The target is a protein from Orientia tsutsugamushi that contains a phage integrase central domain, and the sequence used here may be just one domain of it. The binding site is helical, a patch of aromatic and aliphatic side chains bordered by lysines and glutamates.

Target sequence: MRNRIKERERKANDITFKELCYKYIEEYAKIYTINWQKDAARIYNYGKLLFLKKIREIKRNDIEQIFNDISQDGKYATANQFLVTLSSIFNKAIKWELIDRNPTLRIDINTKCKQEKDV

The binder is a nanobody that reaches this patch with its CDR2 and CDR3 loops.

Starting design: QVQLQESGGGLVQAGGSLRLSCAASGNISSINITGWYRQAPGKERELVASITSKDDTYYADSVKGRFTISRDNAKNTVYLQMNSLKPEDTAVYYCAASTDEFAFFGRLDEKDVDYWGQGTQVTVSS

A model of the two together, with the target as the first chain:
């Protein structure tokens, strides 16, 4: 009984990435930033593949694959901005006690340096 | 169950205007976003404009500044005012609605659409 109640409460707090992004825009970006529409567009354009995933199931590799795909299209600034936006979202999720760790940590954001090195 | 009925389509000369209406009936309290898709022959259906229950709007780049979406809650109707029409606006326009609680600020993915209208033809002659 007691363990099943705690498990149900834990599962009830395990929200999808889409739900987290919605909360981030409504409760943070709209209030404290002037460019929340750019965040919303960036999330939709590049992050919707993650929308149905539970946020606790999102791994670094899931995000890194999207980052690398944007970078391979030559959109290095966009890739960096996407990673910064996701990092901000997951840091708010930690503050809101929805997850314990930010899955964007240790993803290399120096795409331009890597491209110049590969030439 | 929700039914969507479009009206206001037709033939208009380039530079002209039309106003599309989408009247919703049934269990409409569950609808959180309503929008307009269009499909020209042989082309993919594309989102043109949408509006949420919180009045967040979205417009495709191809229609920004020319089209305006609005809603009238008393009539359970969403309107698309189409000004400065061009021949490339010629398509069947579909009303689309979703019950998604987290309608992403006017972004409505086609796979998330729960209800479709029958479509109304808009033809813009040169």
């Amino acid at each position: 009984m007691r363990n099943r109640i705690k498990e149900r409460e834990r599962k009830a707090n395990d929200i999808t990435f889409k739900e987290l992004c919605y909360k981030y825009i409504e409760e943070y970006a709209k209030i404290y930033t002037i460019n929340w529409q750019k965040d919303a567009a960036r999330i939709y354009n590049y992050g919707k593949l993650l929308f149905l995933k539970k946020i606790r199931e999102i791994k670094r590799n899931d995000i890194e694959q999207i980052f690398n795909d944007i970078s391979q299209d030559g959109k290095y600034a966009t890739a960096n901005q996407f990673l910064v936006t996701l990092s901000s979202i997951f840091n708010k999720a930690i503050k809101w006690e929805l997850i314990d760790r930010n899955p964007t940590l240790r993803i290399d954001i120096n795409t331009k340096c890597k491209q110049e090195k590969d030439v | 169950q929700v039914q969507l009925q479009e009206s206001g389509g037709g033939l208009v000369q380039a530079g002209g205007s039309l106003r599309l209406s989408c009247a919703a009936s049934g269990n409409i309290s569950s609808i959180n976003i309503t929008g307009w898709y269009r499909q020209a022959p042989g082309k993919e259906r594309e989102l043109v404009a949408s509006i949420t229950s919180k009045d967040d709007t979205y417009y495709a780049d191809s229609v920004k500044g020319r089209f305006t979406i609005s809603r009238d809650n008393a009539k359970n109707t969403v309107y698309l005012q189409m000004n400065s029409l061009k021949p490339e606006d010629t398509a069947v326009y579909y009303c689309a609605a979703s019950t998604d609680e987290f309608a992403f600020f006017g972004r409505l993915d086609e796979k998330d659409v729960d209800y479709w209208g029958q479509g109304t033809q808009v033809t813009v002659s040169s």

Numbering runs sequentially along each chain, without an antibody numbering scheme. Nothing here is measured in a lab: the structures are computed, and each outcome rests on how a prediction scores the interface. Every substitution is made in the nanobody, on the best design so far.

The first mutant, D112S, replaces a CDR3 aspartate that forms a salt bridge with the target's Lys18. Predicted affinity falls. The mutant cannot be placed on the target with confidence, so there are no new contacts to read. Serine is short and neutral, and losing the charge pair is the likely cost.

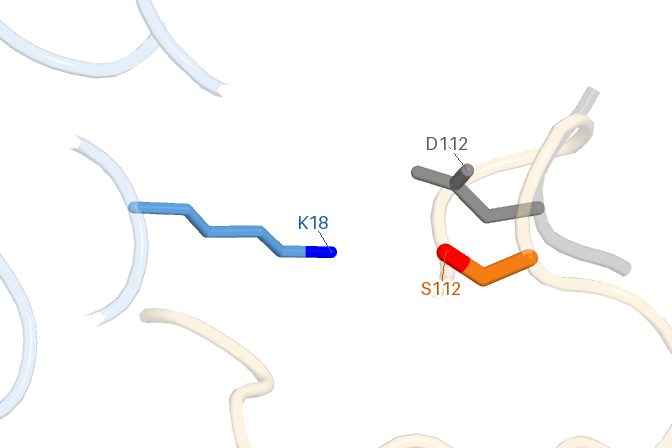
D112S beside the target's Lys18, with the old side chain in gray, the new one in orange and target residues in blue. Dashes in these pictures mark polar contacts in a single prediction; the text follows the consensus of the predictions, so the two can differ.

Asp100, also in CDR3, pairs with the same target lysine, and D100L turns it into a leucine. This mutant comes out behind in the prediction, again without a reliable binding position. Leucine has roughly the shape of aspartate but offers the lysine's amino group neither a charge nor a hydrogen bond.

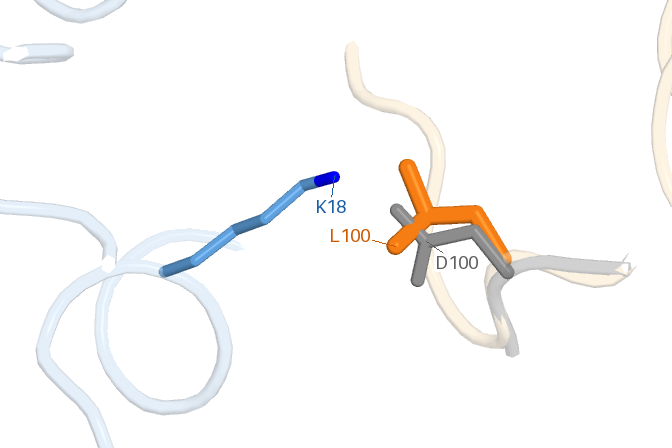
D100L and the target's Lys18, with the mutant overlaid on the earlier design's pose.

E101K reverses the charge of a CDR3 glutamate that has no steady contact with the target. Predicted affinity rises, and this becomes the best design so far. Lys101 only grazes the target's Tyr22, but its neighbors shift. The binder's Phe104 gains contact with the target's Tyr22 and Ile25, while Phe105 leaves Tyr22, Glu26 and Lys30 for Ala40. The benefit seems indirect, perhaps a reseating of the loop.

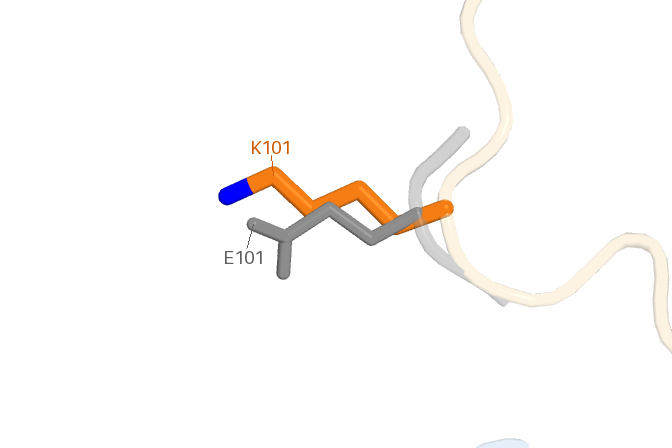
E101K, with no target residue close enough to be drawn.

With Lys101 carried forward, D109L alters a CDR3 aspartate that rests against the target's Tyr44, hydrogen-bonds to it and forms a salt bridge with Lys48. The mutant is far inferior by the score, and its placement is uncertain. Leucine can make neither polar interaction, and the loop as it stands may depend on them.

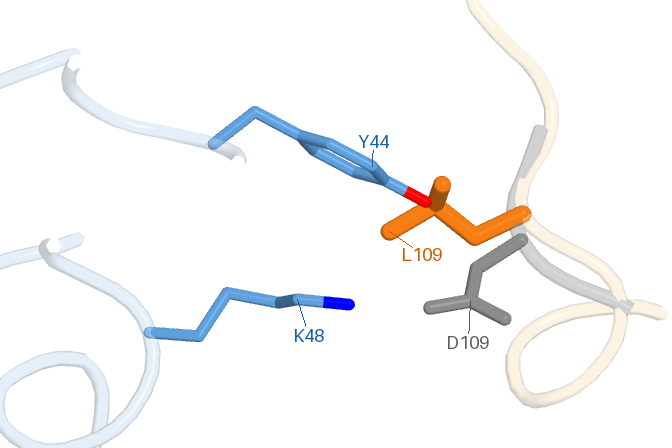
D109L with the target's Tyr44 and Lys48, overlaid on the earlier design's pose.

In CDR2, Asp56 forms a salt bridge with the target's Lys30 while sitting near the like-charged Glu26. D56Y puts a tyrosine there. Predicted affinity falls sharply, and no dependable arrangement of the complex emerges. Any relief from repulsion is probably outweighed by the lost salt bridge or the bulk of the ring.

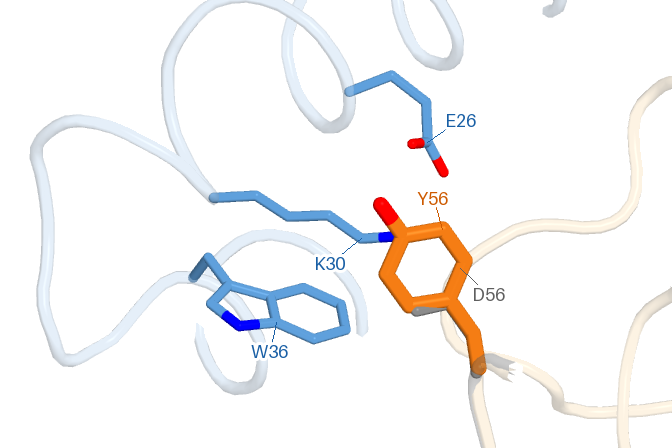
D56Y with the target's Glu26, Lys30 and Trp36, overlaid on the earlier design's pose.

F104E substitutes glutamate for the CDR3 phenylalanine lying against the target's Cys21, Tyr22 and Ile25. It comes out far behind in the prediction, which finds no convincing way to dock it. These neighbors form a largely nonpolar surface, and burying a carboxylate there would likely mean stripping away its water for little return.

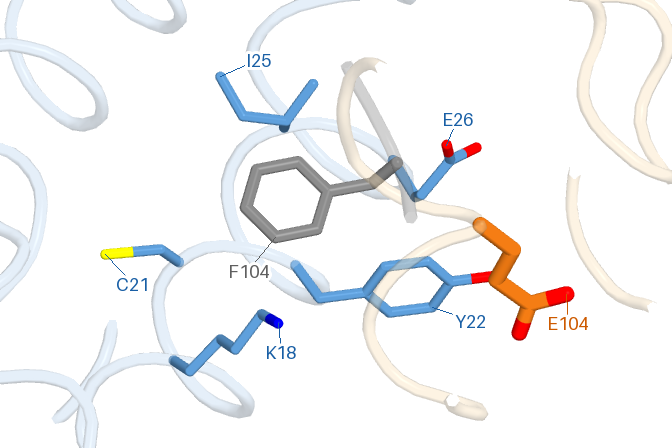
F104E with the target's Lys18, Cys21, Tyr22, Ile25 and Glu26, overlaid on the earlier design's pose.

D100N returns to the aspartate paired with the target's Lys18 and swaps its carboxylate for an amide. The result is far inferior by the score, with no trustworthy pose. Asparagine keeps nearly the same shape and can still hydrogen-bond. Taken together with leucine, it suggests that the negative charge itself matters here.

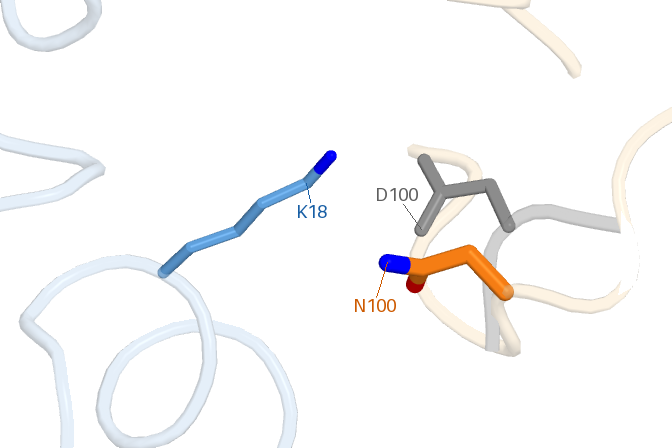
D100N beside the target's Lys18.

D109Y places an aromatic ring where the binder's Asp109 engages the target's Tyr44 and Lys48. Predicted affinity falls steeply, and the binding position is left unresolved. As with leucine, the salt bridge is no longer possible, and in this design the replacement apparently finds nothing to make up for it.

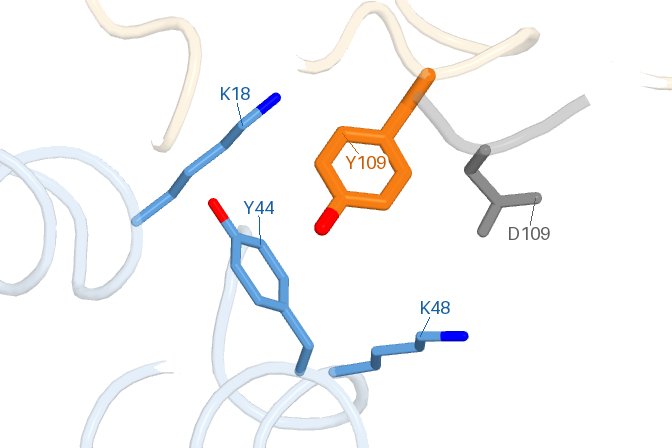
D109Y with the target's Lys18, Tyr44 and Lys48.

Arg107 in CDR3 leans on the target's Tyr44, and R107Y makes it a tyrosine. The mutant comes out behind in the prediction. Tyr107 keeps the Tyr44 contact and also touches and hydrogen-bonds to Lys48, but the binder's Asp109 loses its packing against Tyr44 and its salt bridge to Lys48. The new contacts seem to displace more valuable ones, a reason to check the neighbors of any substitution.

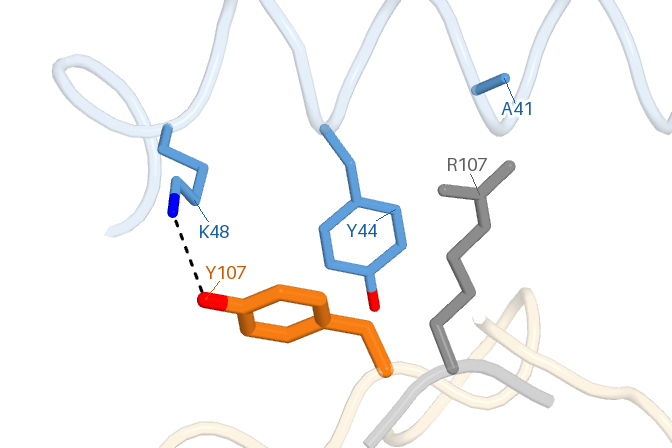
R107Y with the target's Ala41, Tyr44 and Lys48.

F105Y adds a hydroxyl to the CDR3 phenylalanine that touches the target's Ala40. The mutant is superior by the score and takes over as the best design so far. Tyr105 keeps Ala40 and extends to Ala41 and Tyr44. Small alanines leave room for a ring to lie along a helix, and the wider coverage plausibly explains the gain, since no new hydrogen bond appears.

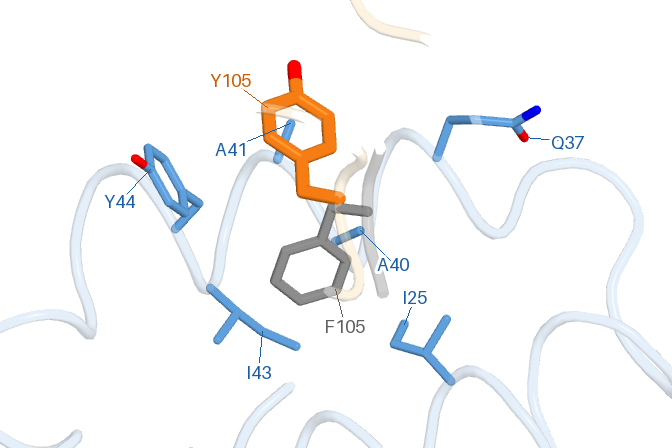
F105Y with the target's Ile25, Gln37, Ala40, Ala41, Ile43 and Tyr44.

The design now carries Lys101 and Tyr105. K54D reverses the charge of a CDR2 lysine that hydrogen-bonds to the target's Tyr22 and forms a salt bridge with Glu26. Predicted affinity falls. Asp54 makes no lasting contact with the target, probably because it is too short to reach and is repelled by Glu26.

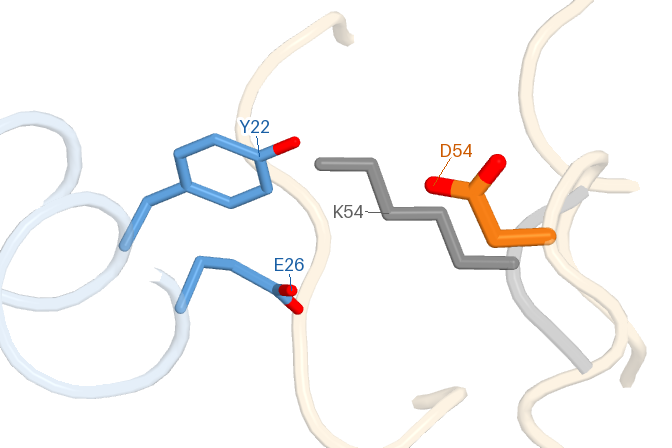
K54D with the target's Tyr22 and Glu26.

D109Y is now made with Tyr105 present, again replacing an aspartate that holds the target's Tyr44 and Lys48. It comes out far ahead in the prediction and becomes the best design so far. Tyr109 lies against Tyr44, the backbone of the binder's Phe104 gains a hydrogen bond to that same residue, and Asp112 picks up the salt bridge to Lys48. Meanwhile, the binder's Lys54 loses its polar bonds to Tyr22 and Glu26.

Only F105Y separates this mutant from the earlier D109Y mutant, so the effect depends on context. Tyr105 may settle the loop so that a ring fits at position 109 while Asp112 takes over the charge pairing.

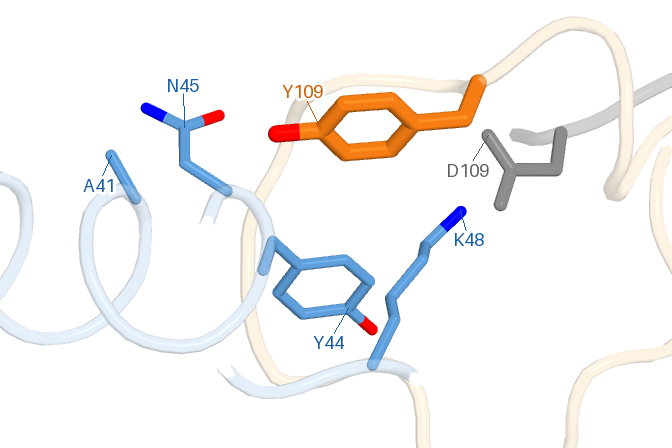
D109Y with the target's Ala41, Tyr44, Asn45 and Lys48.

With Tyr109 retained, A103N enlarges a CDR3 alanine that only brushes the target's Lys18, Tyr22 and Tyr44. Predicted affinity is about the same, and the substitution is not kept. Asn103 touches those residues just as lightly. The binder's Tyr109 gains contact with Lys48 as Asp112 loses its salt bridge there, changes that may offset each other.

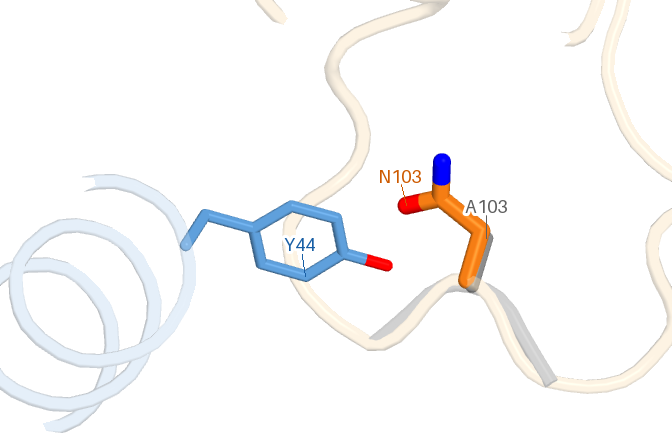
A103N beside the target's Tyr44.

Y58F removes the hydroxyl from a CDR2 tyrosine that has no steady contact with the target. The mutant comes out about level in the prediction and is set aside. Phe58 also stays clear of the target, so the hydroxyl probably contributes little to the interface.

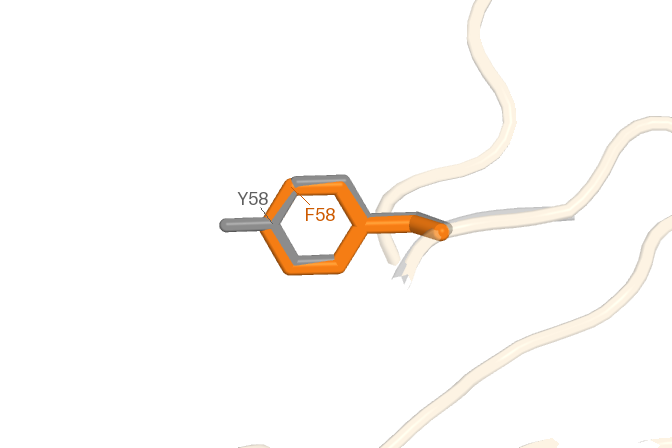
Y58F, with no target residue near enough to be drawn.

F104Y adds a hydroxyl to a ring now surrounded by the target's Lys18, Cys21, Tyr22, Ile25, Ala40, Ile43, Tyr44 and Phe51, at the residue whose backbone hydrogen-bonds to Tyr44. The mutant is far inferior by the score and has no well-defined place on the target. This enclosed pocket likely lacks room or a partner for the hydroxyl, which fits its intolerance of glutamate. The same chemical change helps at position 105, where the ring has fewer target neighbors.

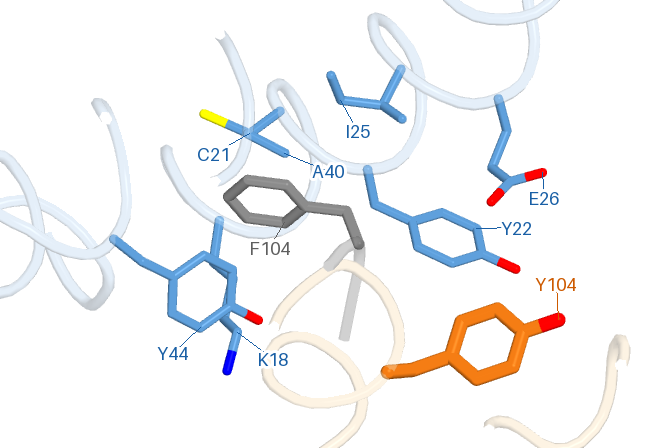
F104Y with the target's Lys18, Cys21, Tyr22, Ile25, Glu26, Ala40 and Tyr44, overlaid on the earlier design's pose.

The best design overall combines E101K, F105Y and D109Y. It comes out far ahead of the starting design in the prediction, and its interface is modelled with confidence.

Final design: QVQLQESGGGLVQAGGSLRLSCAASGNISSINITGWYRQAPGKERELVASITSKDDTYYADSVKGRFTISRDNAKNTVYLQMNSLKPEDTAVYYCAASTDKFAFYGRLYEKDVDYWGQGTQVTVSS

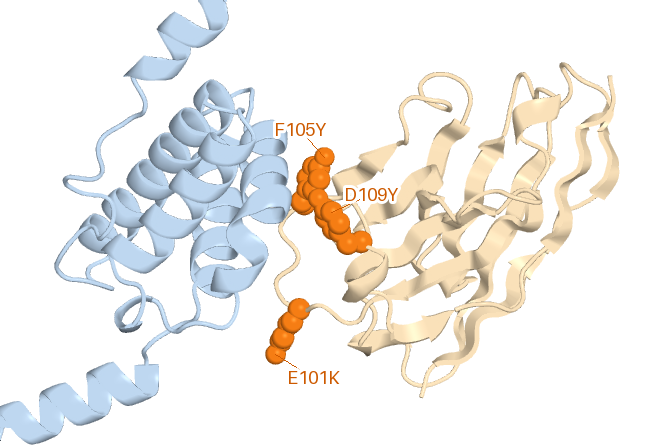
The whole final complex, with the target in pale blue, the binder in pale orange and the side chains that differ from the start as orange spheres.

Against this target, the predictions favor an aromatic CDR3 core with charge pairs around it. Binder position 104 calls for phenylalanine in the nonpolar pocket around the target's Cys21, Ile25, Ile43 and Phe51. Tyrosine at 105 covers the target's Ala40, Ala41 and Tyr44, and tyrosine at 109 adds to the packing around Tyr44, though it helps only with Tyr105 present. The binder's Phe102 lies against Lys18, Glu19 and Tyr22, but its importance is untested.

At the rim, the predictions favor aspartates facing the target's lysines: Asp100 with Lys18, Asp56 with Lys30, and Asp112, which starts at Lys18 and ends at Lys48. Lysine is preferred to aspartate at binder position 54, near the target's Glu26, and to glutamate at 101, where it seems to act indirectly. Positions 58 and 103 tolerate the modest changes tried. The changes to avoid, by these predictions, are a polar or charged group at 104, neutral replacements for the rim aspartates, and a tyrosine at 107 that competes with position 109 for the target's Tyr44 and Lys48.